Q: The target is a bacterial cytosolic protein with this sequence: MKSDHEHQHHHEHKHRKSIVNRLARIEGHVRAVKQMALDDRDCPDILLQIAAIRKALDNTAKLVLTDHLESCLVDAVHEGNEEKVLQDIKNSLDSFIR

The starting minibinder is: MAPGERVTLRQILVGALMLVEFADEFDEAFARRFVDVFLSPGPRYNDEVEAILRRFEEVFRRLPTPEARRARRRLRRVFYGR

Folding the sequences together gives this model.
Amino acid sequence: MKSDHEHQHHHEHKHRKSIVNRLARIEGHVRAVKQMALDDRDCPDILLQIAAIRKALDNTAKLVLTDHLESCLVDAVHEGNEEKVLQDIKNSLDSFIR
Amino acid sequence: MAPGERVTLRQILVGALMLVEFADEFDEAFARRFVDVFLSPGPRYNDEVEAILRRFEEVFRRLPTPEARRARRRLRRVFYGR
Repeated sequence: MKSDHEHQHHHEHKHRKSIVNRLARIEGHVRAVKQMALDDRDCPDILLQIAAIRKALDNTAKLVLTDHLESCLVDAVHEGNEEKVLQDIKNSLDSFIR
Repeated sequence: MAPGERVTLRQILVGALMLVEFADEFDEAFARRFVDVFLSPGPRYNDEVEAILRRFEEVFRRLPTPEARRARRRLRRVFYGR
């Protein structure tokens, strides 16, 4: 007998933990770049680190939105309100596109 | 897929997932067009939907990554029944 609920819970929990871990790493990276600025490090060095932080934030945002859309796929099986789901997808994409 | 057939919720969600995963490959104008076409009330297979799917496939064909090859297979399976 397979446990479909347990698989779905583990999948969602793994995404949540990854998002939190990525944000924690970004927080530490920002703190390190602040210290570089306090230490008068060269502008190109600081800008390189800022570019890396921006990329990490972009990748985290993609994961957050992917996790949400996958949850919408699961909920669509259990929810009968297609119009509400479509509006939620539209709102989420509108926020992401900026 | 048959001309005039309704685009299903699953197809809309898969399209949105592809747009997000490959967001770096698309400009804002394309992303807005996807929203306008796929997320309108009652979207149906027509020339606008087909144009968007062709743009996805062209992007996935050009990228040498395993992710793009997987996305191209998913696109064909979900939208064209392959």

All structures and binding effects here are predictions from modelled interfaces, not measurements.

How does the binder fare with Ile12→Lys and Leu19→Ala in helix 1, plus Leu39→His in helix 2?

A: The calculation disfavors this round, so the starting design remains the running best. There, Ile12 rests against target Leu86, Leu19 grazes target Leu93, and Leu39 meets target Ile89 and Lys90. The variant has no reliable pose. Putting polar groups against this largely nonpolar surface may be the cost, though no single edit can be blamed.

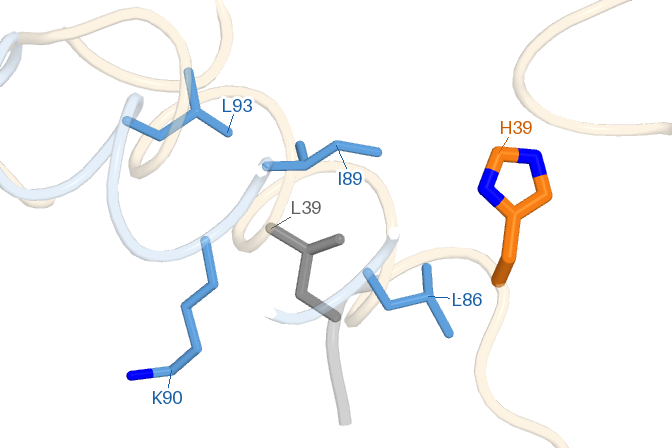
Leu39→His is overlaid on the earlier pose near target Leu86, Ile89, Lys90 and Leu93, with the old side chain gray, the new one orange and target residues blue. Each close-up shows one of several predicted models, with close polar atoms joined by dashes; some don't hold up in repeat predictions, and the text doesn't count them.

Q: What about Leu9→Phe and Ala16→Arg, both in helix 1?

A: The pair is disfavored. Leu9 nestles among target Ala76, Glu82, Val85 and Leu86, while Ala16 just reaches target Leu69, Ile89 and Leu93. The variant cannot be placed with confidence, but both replacements are larger, and arginine would bring charge toward hydrophobic residues.

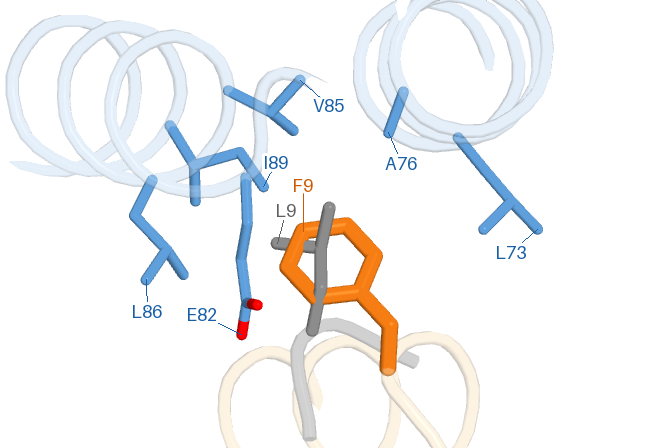
Leu9→Phe is shown among target Ala76, Glu82, Val85 and Leu86.

Q: What happens with two charged replacements, Leu17→Arg and Leu39→Glu?

A: The calculation is about indifferent, and neither is kept. Arg17 retains leucine's contacts with target Leu69 and Glu70, loses Thr66, and forms a salt bridge with Glu70. Glu39 trades packing against target Ile89 and Lys90 for a backbone hydrogen bond to Lys90, and binder Ala16 settles against target Leu93. The gains may roughly repay the lost packing.

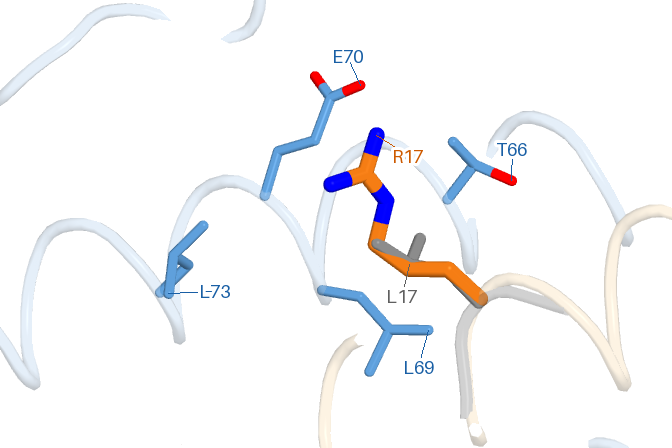
Leu17→Arg appears beside target Thr66, Leu69, Glu70 and Leu73.

Q: And Leu13→Phe, Val20→Thr and Leu39→Ile together?

A: That combination is disfavored. Leu13 fits against target Cys72, Leu73 and Ile89, and Val20 against target Lys62, Leu65 and Phe96. Without a dependable pose, the causes are conjecture: the ring may crowd its site, threonine adds a hydroxyl to a mostly nonpolar contact, and isoleucine changes the shape facing target Ile89 and Lys90.

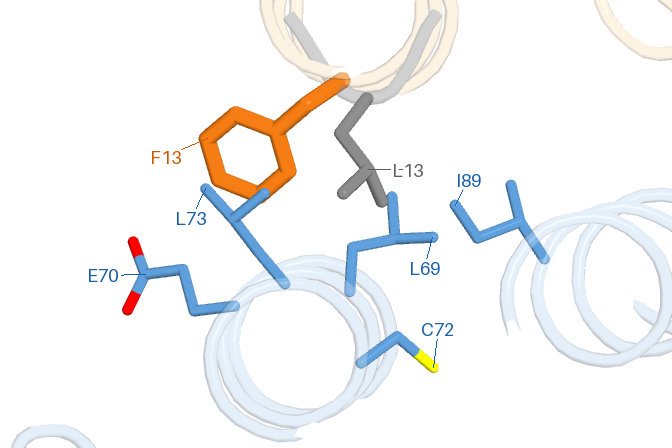
Leu13→Phe is drawn with target Cys72, Leu73 and Ile89.

Q: How about Asp24→Phe in helix 1 with Arg32→Lys in helix 2?

A: The calculation disfavors them. Asp24 forms salt bridges with target Lys55 and Lys62, which phenylalanine cannot do. Arg32 lies near the similarly charged target Arg98, and lysine keeps that positive charge. No trustworthy pose emerges, but the pair plausibly removes an attraction without relieving a repulsion.

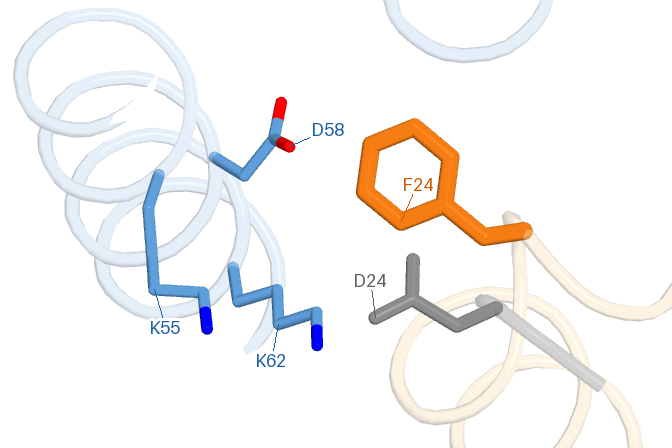
Asp24→Phe is shown near target Lys55, Asp58 and Lys62.

Q: What does Arg6→Gln, in a loop, do alongside Leu39→Ile?

A: This round is disfavored, with no clear binding geometry predicted. Neutral glutamine cannot maintain the salt bridge from Arg6 to target Glu82. Isoleucine branches closer to the backbone than leucine and may fit target Ile89 and Lys90 less well. Either edit could be responsible.

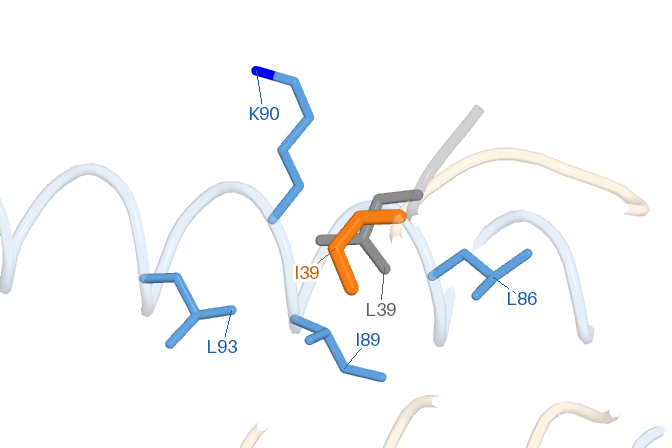
Leu39→Ile appears with target Leu86, Ile89, Lys90 and Leu93.

Q: Suppose Leu17→Asn is paired with Asp24→Phe?

A: The pairing is disfavored. Leu17 spans target Thr66, Leu69 and Glu70, and a short, polar asparagine probably covers that patch poorly. Phenylalanine again removes the charge that attracts target Lys55 and Lys62. The variant's own contacts are too uncertain to read.

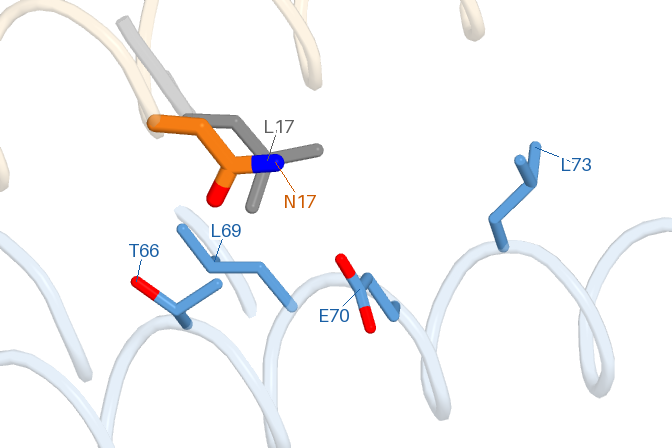
Leu17→Asn is drawn beside target Thr66, Leu69, Glu70 and Leu73.

Q: What comes of two aromatics in helix 1, Arg10→Phe and Ile12→Tyr?

A: They are disfavored by the calculation. Arg10 only brushes target Leu73, whereas Ile12 sits against target Leu86. Tyrosine's long, hydroxyl-tipped ring may not suit that spot, although the variant has no settled pose and the edits are not separated.

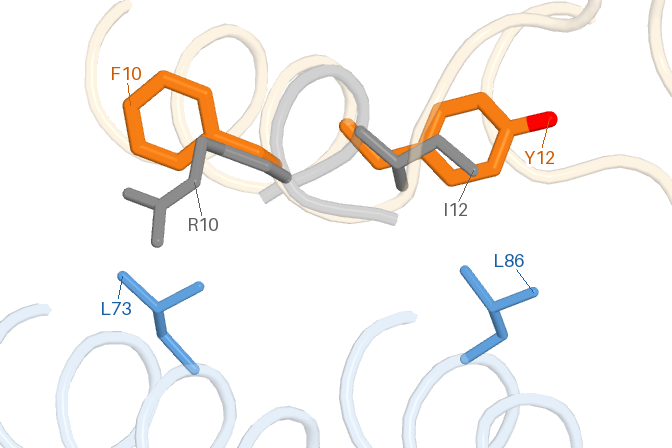
Ile12→Tyr and Arg10→Phe are shown with target Leu73 and Leu86.

Q: And Asp24→Trp with Phe34→Leu?

A: The calculation disfavors this too, and cannot position the variant reliably. Tryptophan forfeits the salt bridges to target Lys55 and Lys62, while leucine shrinks the helix 2 side chain that meets target Leu93. Lost charge pairing and reduced packing are both plausible costs.

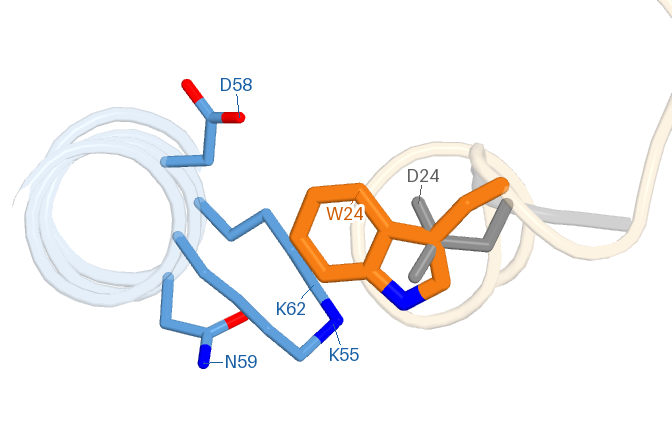
Asp24→Trp appears near target Lys55, Asp58, Asn59 and Lys62.

Q: How do Leu9→Trp and Leu19→Gln compare with the running best?

A: They are disfavored, leaving the starting design in place. Tryptophan may be too bulky for the space Leu9 occupies between target Ala76, Glu82, Val85 and Leu86, which would agree with the phenylalanine round. Glutamine makes a marginal neighbor of target Leu93 polar. No convincing pose is available to check either idea.

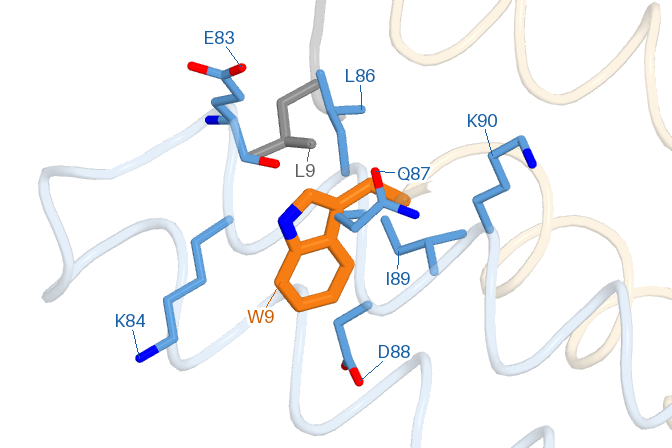
Leu9→Trp is overlaid on the earlier pose, with target Leu86, Gln87, Ile89 and Lys90 among the residues drawn.

Q: What about Arg10→Lys with Phe34→Trp?

A: The calculation favors this pair, and both edits enter the running best. Lys10 has no persistent target contact, where arginine skimmed target Leu73. Trp34 lies against target Leu93, just as phenylalanine did. A broader ring might cover that leucine more fully, but the contacts do not really explain the gain.

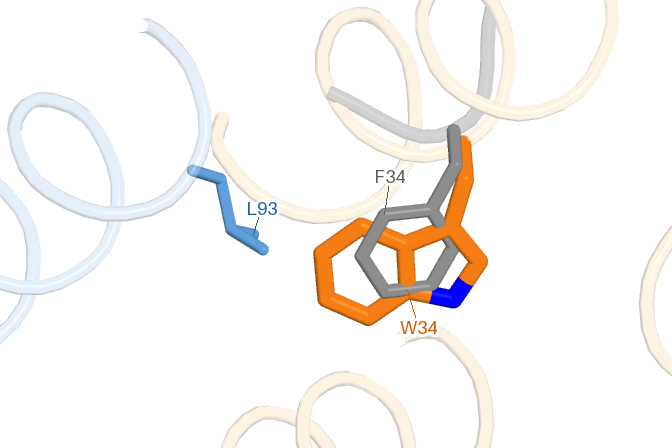
Phe34→Trp is shown beside target Leu93.

Q: From there, what do Leu13→Ile, Asp24→Glu and Arg32→Met do?

A: They come out about even and are not carried forward. Ile13 keeps leucine's contacts with target Cys72, Leu73 and Ile89. Glu24 holds the salt bridge to target Lys62 but not Lys55. Met32 still touches target Ile97 and sheds the like charge near Arg98. Elsewhere, binder Glu21 gains a backbone hydrogen bond to target Lys62, while binder Val35 loses target Leu93. These small trades seem to cancel.

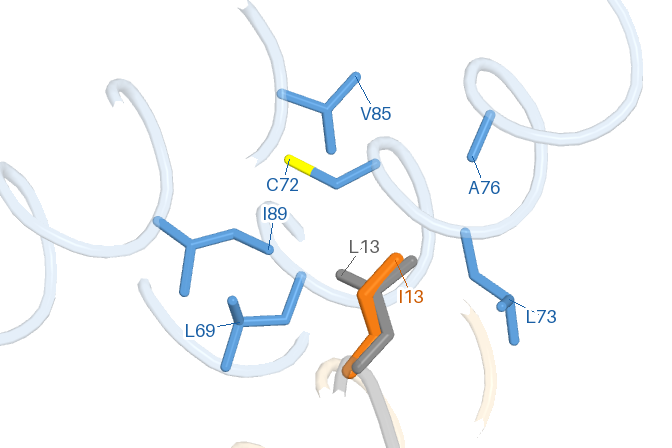
Leu13→Ile is drawn among target Leu69, Cys72, Leu73 and Ile89.

Q: What is the result of Leu13→Phe with Ala16→Asn?

A: It is strongly disfavored. In the running best, Ala16 tucks against target Leu69, one helical turn from where Leu13 meets target Cys72, Leu73 and Ile89. Enlarging both, and making one polar, may keep helix 1 from seating closely. That is an inference, as the variant's placement is unresolved.

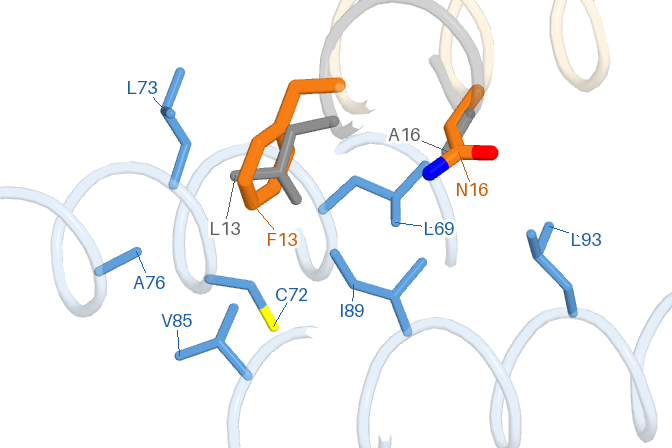
Leu13→Phe and Ala16→Asn appear with target Leu69, Cys72, Leu73, Ile89 and Leu93.

Q: And Arg6→Lys with Asp24→Gln?

A: The calculation disfavors these by a wide margin and yields no firm pose. Arg6 has no lasting target contact in the running best, but Asp24 still pairs with target Lys55 and Lys62. Losing that negative charge is the likelier cause, though it is not tested alone.

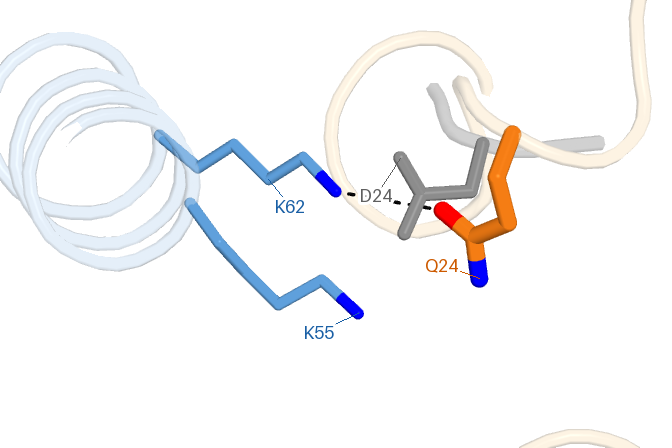
Asp24→Gln is shown with target Lys55 and Lys62.

Q: How do Leu9→Ile and Glu21→Met in helix 1 fare with Leu39→Phe?

A: The trio is favored and becomes the running best. Ile9 keeps target Glu82 and Leu86 but releases Ala76 and Val85. Met21 leans on target Thr66, where glutamate only grazed Lys62. Phe39 retains target Ile89 and Lys90 and extends to Leu86 and Leu93. Binder Val14 also gains target Leu73 and binder Val20 gains target Thr66, while Trp34 eases away from target Leu93. Wider hydrophobic coverage is a reasonable explanation, but the credit belongs to the set.

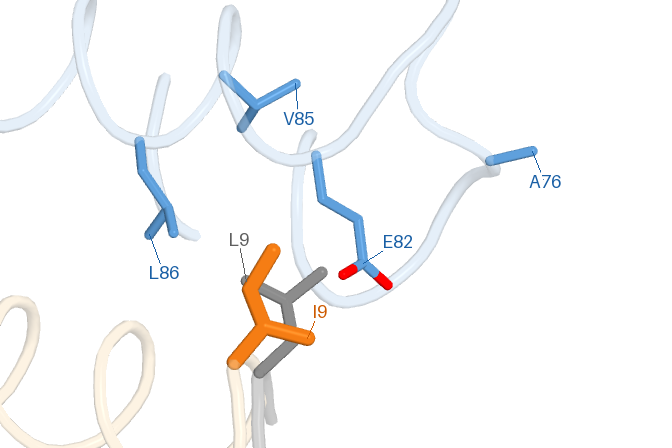
Leu9→Ile is drawn beside target Ala76, Glu82, Val85 and Leu86.

Q: What about Ile12→Val with the loop edit Ser40→Gln?

A: This round is heavily disfavored, and the running best stands. Valine trims one carbon from the side chain touching target Leu86, while Ser40 has no stable target contact. Poorer packing or an altered loop could matter, but the variant lacks a credible pose and the contacts do not explain so large an effect.

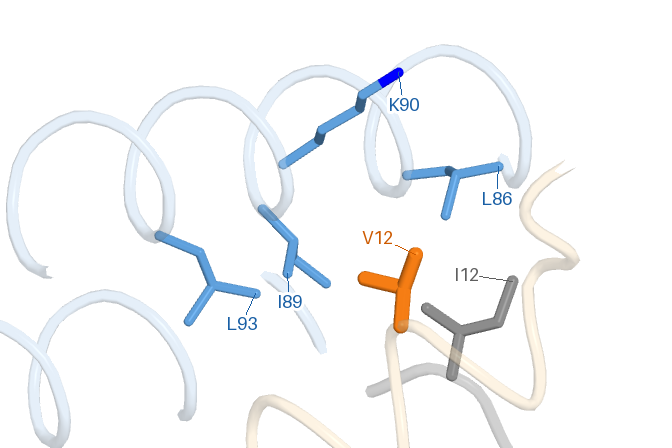
Ile12→Val appears near target Leu86, Ile89, Lys90 and Leu93.

Q: What happens with Glu28→Tyr and Trp34→Phe in helix 2?

A: The calculation favors them, and both are kept. Glu28 scarcely reached target Ile97, whereas Tyr28 lies against both Ile97 and Arg98, probably helped by its broad ring. The restored Phe34 has no consistent target contact, where tryptophan still brushed Leu93. Binder Arg32 also comes near the like-charged target Lys90. Tyrosine's packing may drive the gain, although it is not isolated.

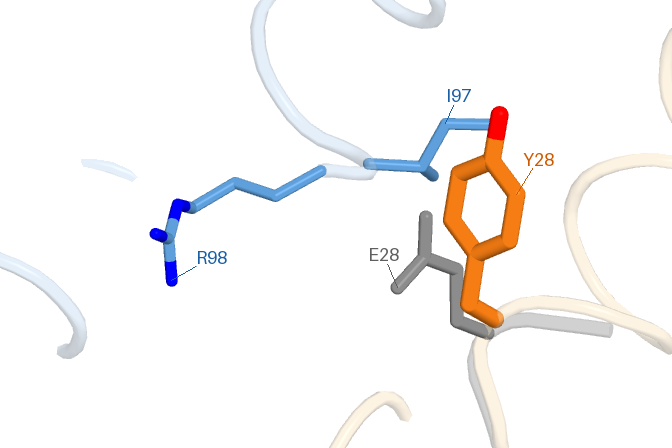
Glu28→Tyr is shown beside target Ile97 and Arg98.

Q: Which design is best overall?

A: The one from that round, which is strongly favored over the start and has a confidently predicted interface. It carries Leu9→Ile, Arg10→Lys, Glu21→Met, Glu28→Tyr and Leu39→Phe. Its sequence is: MAPGERVTIKQILVGALMLVMFADEFDYAFARRFVDVFFSPGPRYNDEVEAILRRFEEVFRRLPTPEARRARRRLRRVFYGR

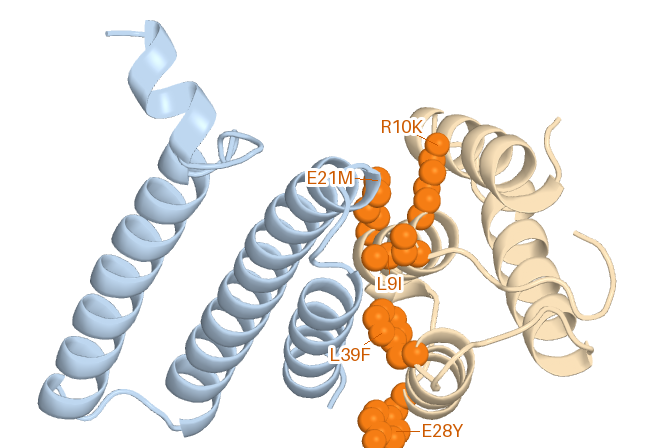
The whole final complex shows the target in pale blue and the binder in pale orange, with side chains that differ from the start as orange spheres.

Q: What does this target want from a binder?

A: The predictions favor two helices covering the target's hydrophobic surface, including Leu69, Leu73, Leu86, Ile89, Leu93, Phe96 and Ile97. On binder helix 1, that means aliphatic side chains at Ile9, Ile12, Leu13, Val14, Leu17 and Val20, with small ones at Ala16 and Ala23. On helix 2, the preferred design places aromatic Tyr28 against target Ile97 and Arg98, and Phe39 across target Leu86, Ile89, Lys90 and Leu93, with binder Ala31 and Val35 packing between them.

The predictions also favor an acid at binder position 24, facing target Lys55 or Lys62, as every round that removes this charge is disfavored. Binder Arg32 is more ambiguous, pairing with target Asp94 in the final design while sitting near Lys90.

What they discourage is aromatic bulk at binder positions 9, 12 and 13, larger polar residues at 16, and shortening or charging Ile12. Because every round combines edits, these are patterns across combinations rather than proven effects of single residues.